A phenylalanine projects from a helix of the target, a tetratricopeptide repeat protein from Chryseobacterium, amid aliphatic side chains, an aspartate and several lysines. The binder facing it is an antibody Fv, numbered sequentially along each chain. Every structure and binding outcome here is computed rather than measured.

The target sequence, possibly one domain of the protein, is NKFDVGIFLLKKIIQKFPSRVVAYLNLADNYWAINDKDLAKKNYKKYIELMKSQNKDQSKIPQRVFERIK

The starting design is VH: QVQLQQSGPELVRPGVSVKISCKGSGYTSRYYSMHWVKQSHAKSLEWIGVFLTGAGYTNYNQKFKGRATMTVDKSSSTAYMELARLTSEDSAIYYCARRQLSGDEVHLPIYWGQGTSVTVSS VL: DIVLTQSPASLAVSLGQRATISCRASESLESLGFQVLNWFQQKPGQPPKLLISAADFSVSGVPARFIGSGSGTDFSLNIHPVEEDDTAMYFCQQLGSSRRTFGGGTKLEIK

Predicted complex (target, then binder):
């Protein structure tokens, strides 16, 4: 229920560590929780992009990411 | 520019309720948090609670839970905070503060109302 | 609840000198590698204004002479050089618990 604090912290994390992949997943989840679906999708897509560009194990991408970016 | 205009001063007797309004204007995202903050005579600040628009989540300082009620009227862009069963200890200035949740900016803007003076006298 | 203790309660600083305001938390304010502590300035007759976010991140439009620092339970706001316009109350605020408590405030005067 502290989604506003979560968004606050995650934007600061991304400012400092712009390639920290998990931060975009978590930020997207927080935007989804407050019903900002446009920003949630933007951050889910960035998460997928970074998983690919950093050669991360794509089987670890949560199913909700694919469902929510539709 | 976002502006927050609060309702005018209140002079009330102990035991009654007051309902303070906070009307927003200017171009803004509909995804924001509205905070309410009490400032007493000693200039100390107490956070009353937050209302997150979009999903409608609320979170109250336990000290005010059961006495404070926060609502938002989306059609008029007006937030309300109602404080019940007032005592002289509730005499204070009450602020609304709006923090944008959406945007590309790293730091989130905070906009404050001008404050509403509440005086509880017997 | 997390208690924030500010010191001093008031101070008077000569123009151009350094003001140091302390905020101590009853519990660590570290969350996800950041310190969830804000600093606010409140000039006479005005609402509070956010100066420092996450202990040491300057908010846009805030002069560089306002510097926040600290971690865990011990935090400070340094103002150097102090200017006439800095006469105000200063508050720390924690976001480590849902109650988001404030420190008791520090009054800064320019002598």
């Amino acid at each position: 229920n502290k989604f506003d604090v979560g968004i606050f912290l995650l934007k600061k994390i991304i400012q400092k560590f712009p390639s920290r992949v998990v931060a975009y997943l978590n930020l997207a989840d927080n935007y989804w929780a407050i019903n900002d679906k446009d920003l949630a999708k933007k951050n889910y897509k960035k998460y997928i992009e970074l998983m690919k560009s950093q050669n991360k194990d794509q089987s670890k991408i949560p199913q909700r990411v694919f469902e929510r970016i539709k | 520019q976002v502006q927050l205009q609060q309702s005018g001063p209140e002079l009330v007797r102990p035991g009654v309720s007051v309902k303070i309004s906070c009307k927003g204007s200017g171009y803004t995202s509909r995804y924001y948090s509205m905070h309410w903050v009490k400032q007493s005579h000693a200039k100390s600040l107490e956070w009353i609670g937050v209302f997150l628009t979009g999903a409608g989540y609320t979170n109250y300082n336990q000290k005010f839970k059961g006495r404070a009620t926060m609502t938002v009227d989306k059609s008029s862009s007006t937030a309300y905070m109602e404080l019940a069963r007032l005592t002289s200890e509730d005499s204070a200035i009450y602020y609304c503060a709006r923090r944008q949740l959406s945007g590309d900016e790293v730091h989130l803007p905070i906009y404050w109302g001008q404050g509403t003076s509440v005086t509880v006298s017997s | 609840d997390i208690v924030l203790t500010q010191s001093p309660a008031s101070l008077a600083v000569s123009l151009g000198q350094r003001a140091t305001i302390s905020c101590r938390a009853s519990e660590s304010l570290e969350s996800l590698g950041f310190q969830v502590l804000n600093w606010f300035q409140q000039k006479p007759g005005q609402p509070p204004k956010l100066l420092i976010s996450a202990a040491d991140f300057s908010v846009s439009g805030v002069p560089a002479r306002f510097i926040g620092s600290g971690s865990g339970t011990d935090f400070s706001l340094n103002i150097h050089p102090v200017e006439e316009d800095d006469t105000a109350m200063y508050f720390c605020q924690q976001l480590g618990s849902s109650r988001r408590t404030f420190g008791g405030g520090t009054k800064l005067e320019i002598k």

That phenylalanine, Phe8, initially lies against heavy-chain Arg99 and light-chain Ser53. The heavy chain also reaches the target's Ile34 and the loop residues Asn35 and Asp36, while the light chain covers target Leu9 and Ile13.

The first trial changes heavy-chain Thr53 to Lys, heavy-chain Gly54 to Pro and light-chain Leu32 to Val. This form is predicted to grip the target about as tightly as the starting design, which is retained. Valine preserves the packing against target Leu9 and Ile13, and neither heavy-chain position makes much contact before or after. Contacts gained and lost elsewhere may cancel.

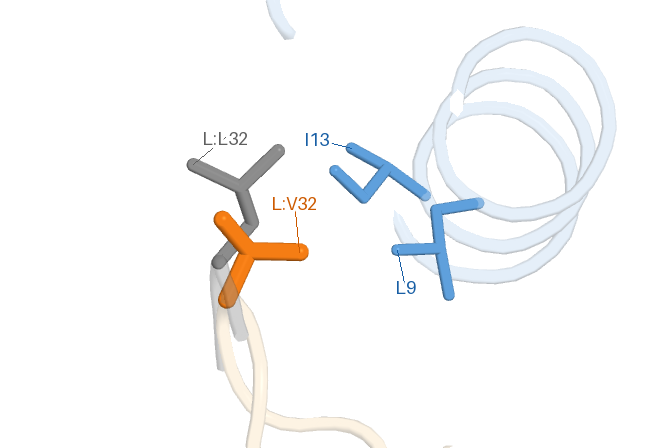
Light-chain Leu32 to Val, with the old side chain gray, the new one orange, and target Leu9 and Ile13 blue. Throughout, dashed lines are the polar contacts of just the one model drawn; a bond that most other predictions lack is treated as absent in the text.

The second trial changes heavy-chain Ala55 to Asn and heavy-chain Arg99 to Val. Per the model, binding moves upward, and both are carried forward. The asparagine still rests on target Ile34, and its amide adds a hydrogen bond to the backbone of Ala33; next door, the backbone of heavy-chain Gly54 now bonds to target Asn35. Valine gives up the arginine's contact with target Phe8, which heavy-chain Leu108 takes over. The new hydrogen bonds plausibly help, but neither substitution is tested alone.

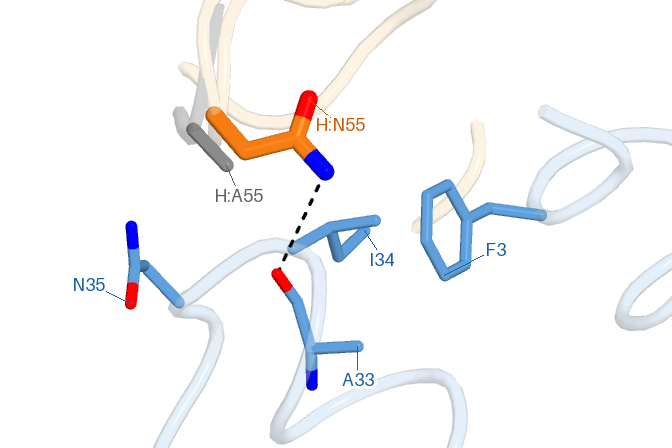
Heavy-chain Ala55 to Asn, with target Phe3, Ala33, Ile34 and Asn35.

In the third trial, light-chain Ser31 to Leu appears to have no effect on predicted binding and is not kept. Leucine settles against target Leu9, which serine only grazes, but light-chain Leu32 loses its own contact there. One hydrophobic contact seems simply to replace another.

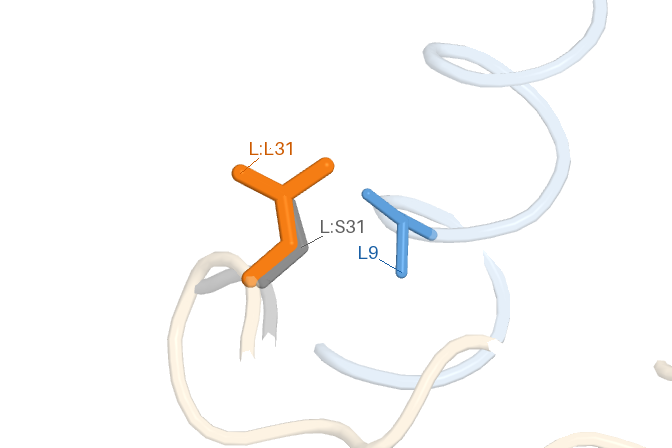
Light-chain Ser31 to Leu, beside target Leu9.

The fourth trial combines three heavy-chain substitutions: Tyr31 to Ile, Leu101 to Pro and His107 to Arg. The computed verdict is much worse binding, and the set is discarded. Isoleucine loses the tyrosine's hydrogen bond to the backbone of target Asn35. Proline gives up the leucine's packing against target Asp4 and Ile34 and its backbone hydrogen bond to the target's Tyr31, while position 107 stays peripheral. Heavy-chain Ser102 and Gly103 also lose hydrogen bonds, suggesting that the rigid proline distorts CDR-H3, although its share of the loss is unknown.

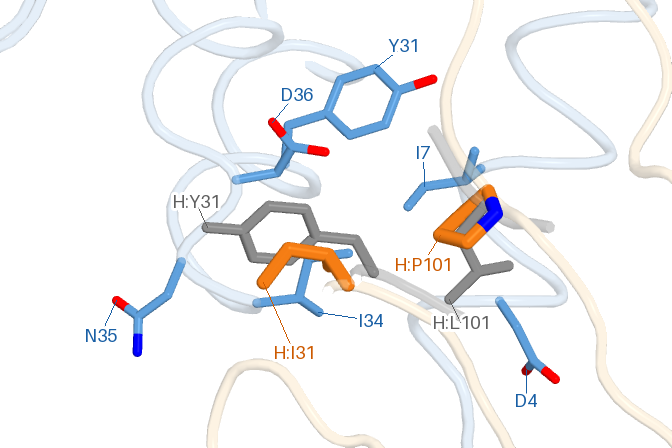
Heavy-chain Leu101 to Pro and Tyr31 to Ile, with target Asp4, Tyr31, Ile34, Asn35 and Asp36.

The fifth trial changes heavy-chain Tyr57 to Pro and light-chain Ser53 to Thr. The predicted effect on binding is a reduction, so neither is kept. Tyrosine in the best design so far lies against target Asn1 and hydrogen-bonds to its backbone, whereas proline scarcely reaches it. Threonine trades the serine's hydrogen bond to target Lys12 for contact with Phe8. Either missing bond could contribute.

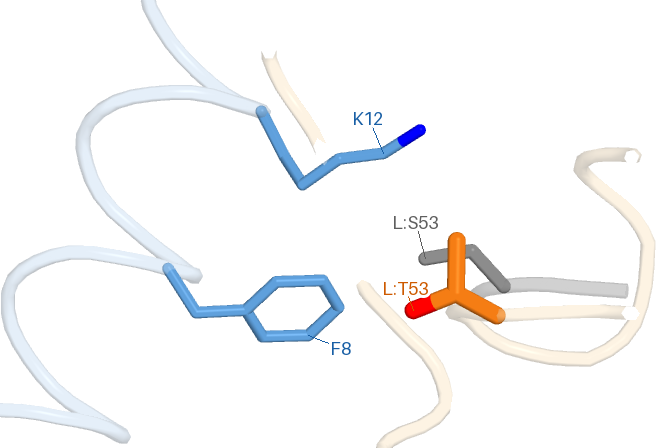
Light-chain Ser53 to Thr, with target Phe8 and Lys12.

For heavy-chain Leu108 to Met, the sixth trial, the modelled binding outcome is a wash, and leucine stays. Methionine keeps the contacts with target Phe8 and Lys11 and extends to Ile7, so either flexible hydrophobic side chain seems adequate here.

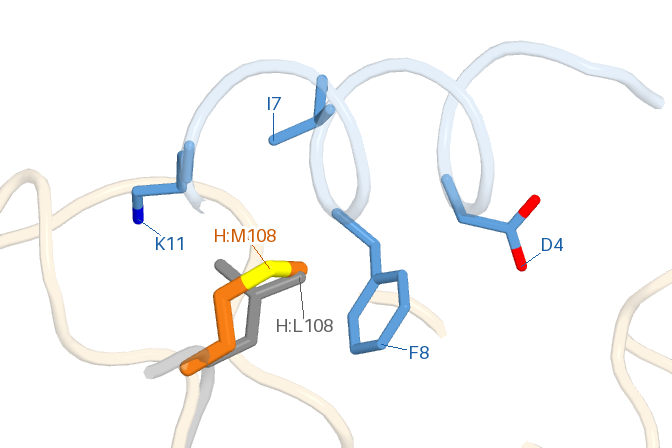
Heavy-chain Leu108 to Met, with target Asp4, Ile7, Phe8 and Lys11.

The seventh trial changes light-chain Ser53 to Trp, at a framework position. This form is predicted to grip the target more tightly and becomes the best design so far. The hydrogen bond to target Lys12 gives way to packing against both Phe8 and Lys12. A broad indole ring can cover a phenyl ring and the aliphatic stem of a lysine together, which probably explains the gain. The surroundings also shift: heavy-chain Pro109 meets target Phe8 and CDR-L3 reaches target Lys2 and Val5, while CDR-L1 loses some contact.

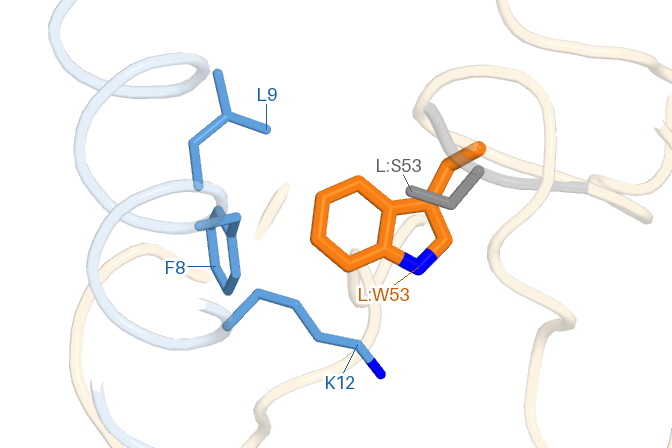
Light-chain Ser53 to Trp, with the old binder laid onto the new pose beside target Phe8, Leu9 and Lys12.

After heavy-chain Tyr31 to Asn, the eighth trial, modelled binding moves neither up nor down, and tyrosine is retained. Tyrosine touches target Asn35 and Asp36 and bonds to the Asn35 backbone; asparagine instead touches Ile34 and bonds to that backbone. A hydrogen bond to this stretch may matter more than the ring itself.

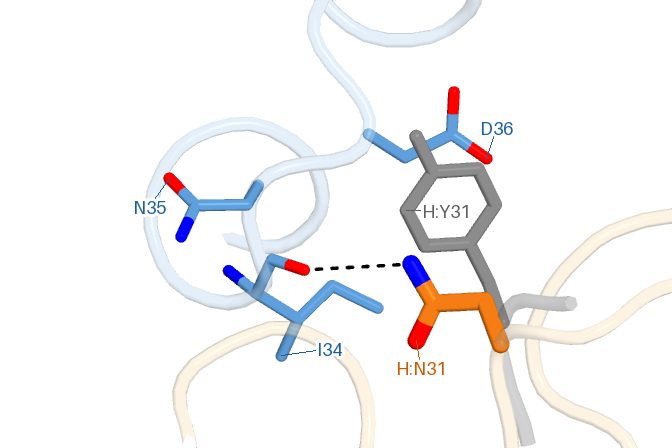
Heavy-chain Tyr31 to Asn, with target Ile34, Asn35 and Asp36.

The ninth trial pairs heavy-chain Gly54 to Leu with light-chain Phe57 to Leu. The pair appears to impair predicted binding severely and is dropped. Light-chain position 57 contacts target Lys12 either way. Heavy-chain Leu54 presses against target Ala33 and Ile34, but the glycine's backbone hydrogen bond to Asn35 disappears, as does the bond from heavy-chain Asn55 to target Ala33. Bulk may push this turn out of register. Proline at position 54 was tolerated in the first trial, but in a design that had neither bond to lose.

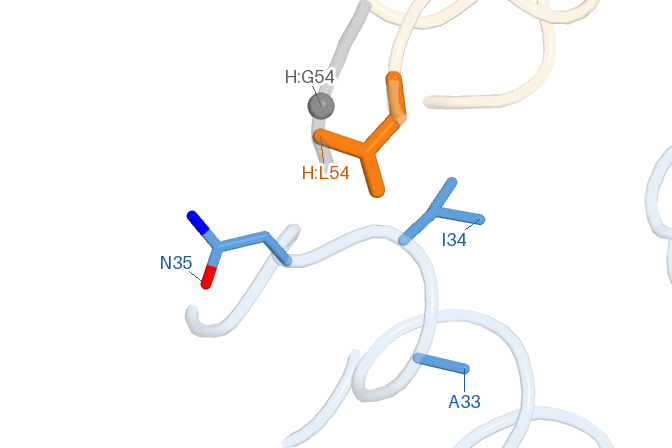
Heavy-chain Gly54 to Leu, with target Ala33, Ile34 and Asn35.

The tenth trial changes light-chain Ser31 to Ile and light-chain Arg100 to Leu. The computed verdict is worsened binding, and both are set aside. Isoleucine gains contact with target Leu9, while leucine exchanges the arginine's salt bridge to target Asp4 for packing against Asn1. Since a similar hydrophobic residue at position 31 was neutral earlier, the lost charge pair is the likelier cause.

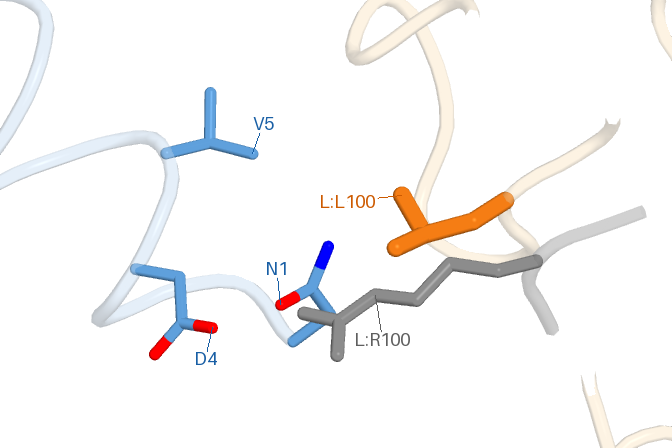
Light-chain Arg100 to Leu, with target Asn1, Asp4 and Val5.

The eleventh trial makes three heavy-chain substitutions: Tyr57 to Glu, Gly103 to Arg and Pro109 to Leu. The predicted effect on binding is a large reduction, and none is kept. Beforehand, the tyrosine touches target Asn1, the glycine backbone bonds to target Lys11, and the proline rests on target Phe8. The variant cannot be placed reliably on the target, so its contacts offer no explanation.

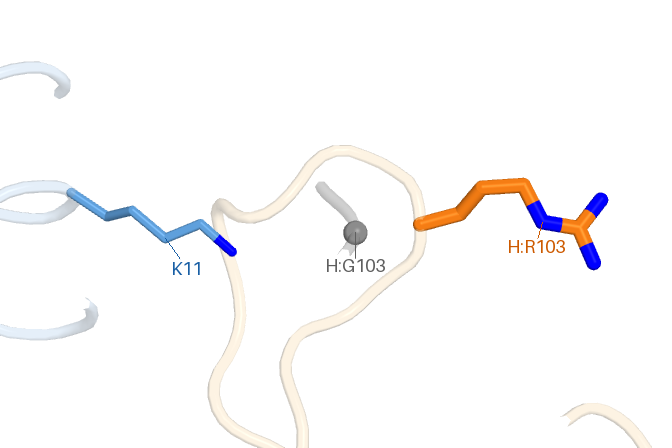
Heavy-chain Gly103 to Arg, with the variant laid onto the earlier design's pose beside target Lys11.

For light-chain Gly96 to Lys, the twelfth trial, the predicted outcome is neither gain nor loss, and glycine stays. Both residues hydrogen-bond to target Lys2 through their backbone, which presumably makes the side chain less important.

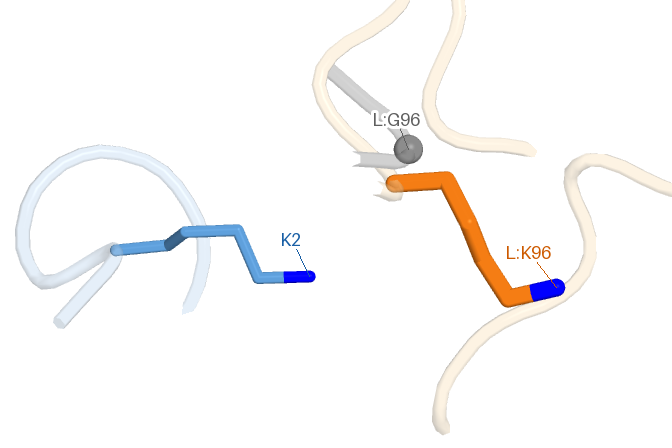
Light-chain Gly96 to Lys, beside target Lys2.

The thirteenth trial combines heavy-chain Leu52 to Val, heavy-chain Leu108 to Met and light-chain Ser31 to Leu. This form is predicted to grip the target more tightly, and all three are carried forward. Valine keeps the contact with target Phe3 and adds Ile34, methionine stays on Phe8, and the new leucine reaches Leu9. Heavy-chain Asn55, Tyr57 and Leu101 also gain packing, as though the shorter valine lets the loops settle closer. The other two substitutions were each neutral in an earlier design, which points toward the valine, but a joint effect remains possible.

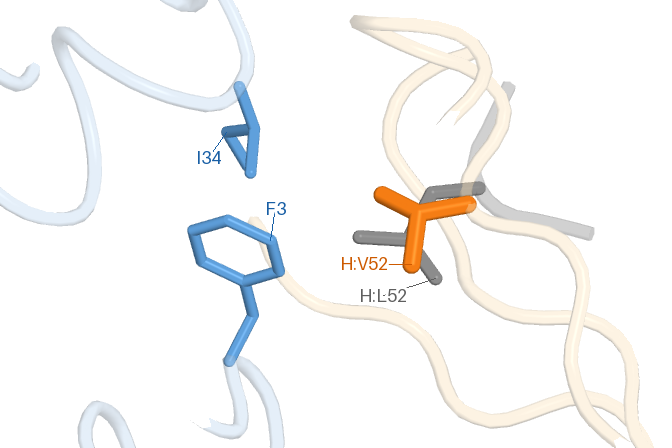
Heavy-chain Leu52 to Val, with target Phe3 and Ile34.

After light-chain Leu95 to Gly, the fourteenth trial, modelled binding holds level, and leucine is retained. Removing the side chain nearly abolishes its contact with target Val5, but light-chain Val36 now meets that residue and may compensate.

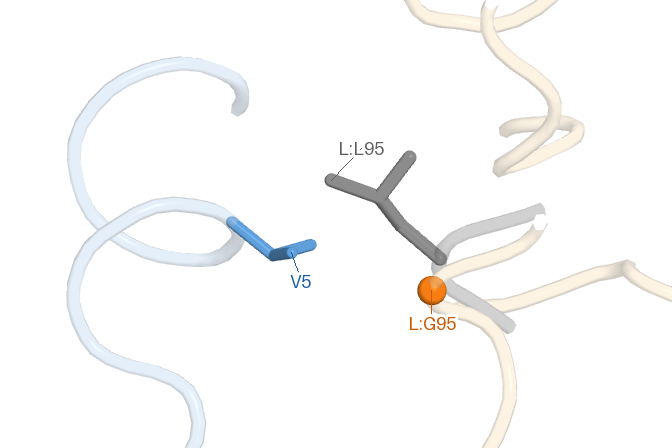
Light-chain Leu95 to Gly, beside target Val5.

In the fifteenth trial, heavy-chain Val106 to Thr and light-chain Leu32 to Met appear to leave predicted binding unchanged and are not adopted. The more polar threonine keeps contact with target Gln15 but leaves Lys11 and Lys12. Methionine holds target Leu9 and adds Leu10.

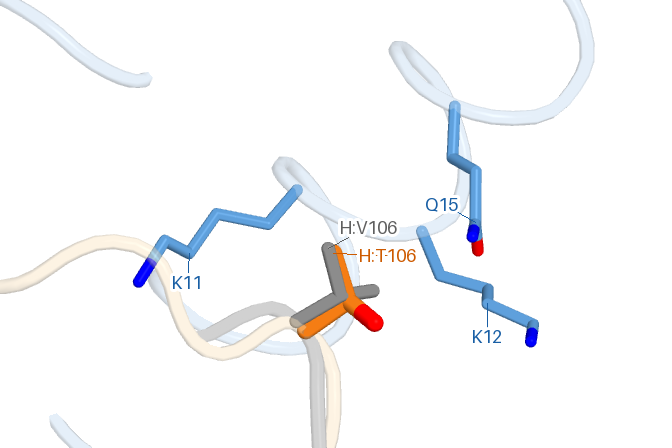
Heavy-chain Val106 to Thr, with target Lys11, Lys12 and Gln15.

The sixteenth trial pairs heavy-chain Glu105 to Ser with heavy-chain Val106 to Thr. The computed verdict is steady binding, and the best design so far stands. Serine preserves the backbone hydrogen bond to target Lys11, suggesting that the glutamate's charge is dispensable. Threonine again contacts only target Gln15, so the valine's packing against the lysines probably contributes little.

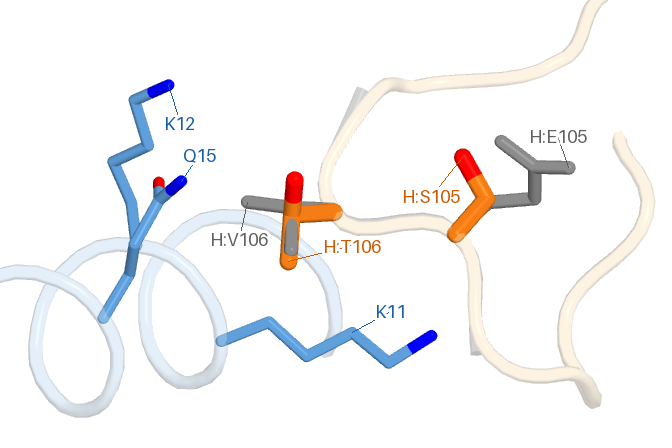
Heavy-chain Val106 to Thr and Glu105 to Ser, with target Lys11, Lys12 and Gln15.

The best design overall comes from the thirteenth trial. It carries heavy-chain Val52, Asn55, Val99 and Met108 with light-chain Leu31 and Trp53, and is predicted to bind far better than the starting design, through a confidently modelled interface.

Its sequence is VH: QVQLQQSGPELVRPGVSVKISCKGSGYTSRYYSMHWVKQSHAKSLEWIGVFVTGNGYTNYNQKFKGRATMTVDKSSSTAYMELARLTSEDSAIYYCARVQLSGDEVHMPIYWGQGTSVTVSS VL: DIVLTQSPASLAVSLGQRATISCRASESLELLGFQVLNWFQQKPGQPPKLLIWAADFSVSGVPARFIGSGSGTDFSLNIHPVEEDDTAMYFCQQLGSSRRTFGGGTKLEIK

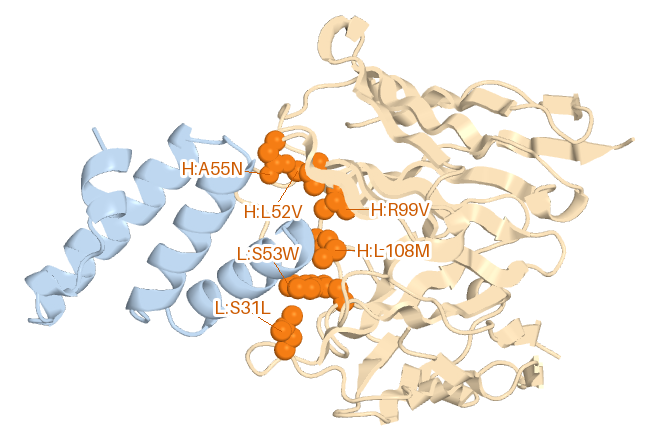
The whole final complex, with the target pale blue, the binder pale orange and side chains that differ from the start as orange spheres.

The predictions favor a binder that covers the target's hydrophobic helical surface and secures its edges with polar contacts. Target Phe8 suits a large aromatic residue at light-chain 53, supported by leucine or methionine at heavy-chain 108 and proline at 109. Target Phe3 and Ile34 suit aliphatic side chains, valine at heavy-chain 52 and leucine at 101, while hydrophobic CDR-L1 residues cover target Leu9. Along target Ala33 to Asp36, the favored partners form hydrogen bonds: tyrosine or asparagine at heavy-chain 31, glycine at 54, asparagine at 55 and serine at 102. Target Asp4 appears to want the positive charge of light-chain Arg100.

What to avoid is less certain, because every predicted loss involves several substitutions. The likely hazards are removing that salt bridge, crowding heavy-chain Gly54, replacing heavy-chain Tyr57 with proline or glutamate, and disturbing the CDR-H3 backbone at positions 101, 103 or 109. In these predictions, added hydrophobic contact fares best when that salt bridge and the hydrogen bonds around the target's loop remain intact.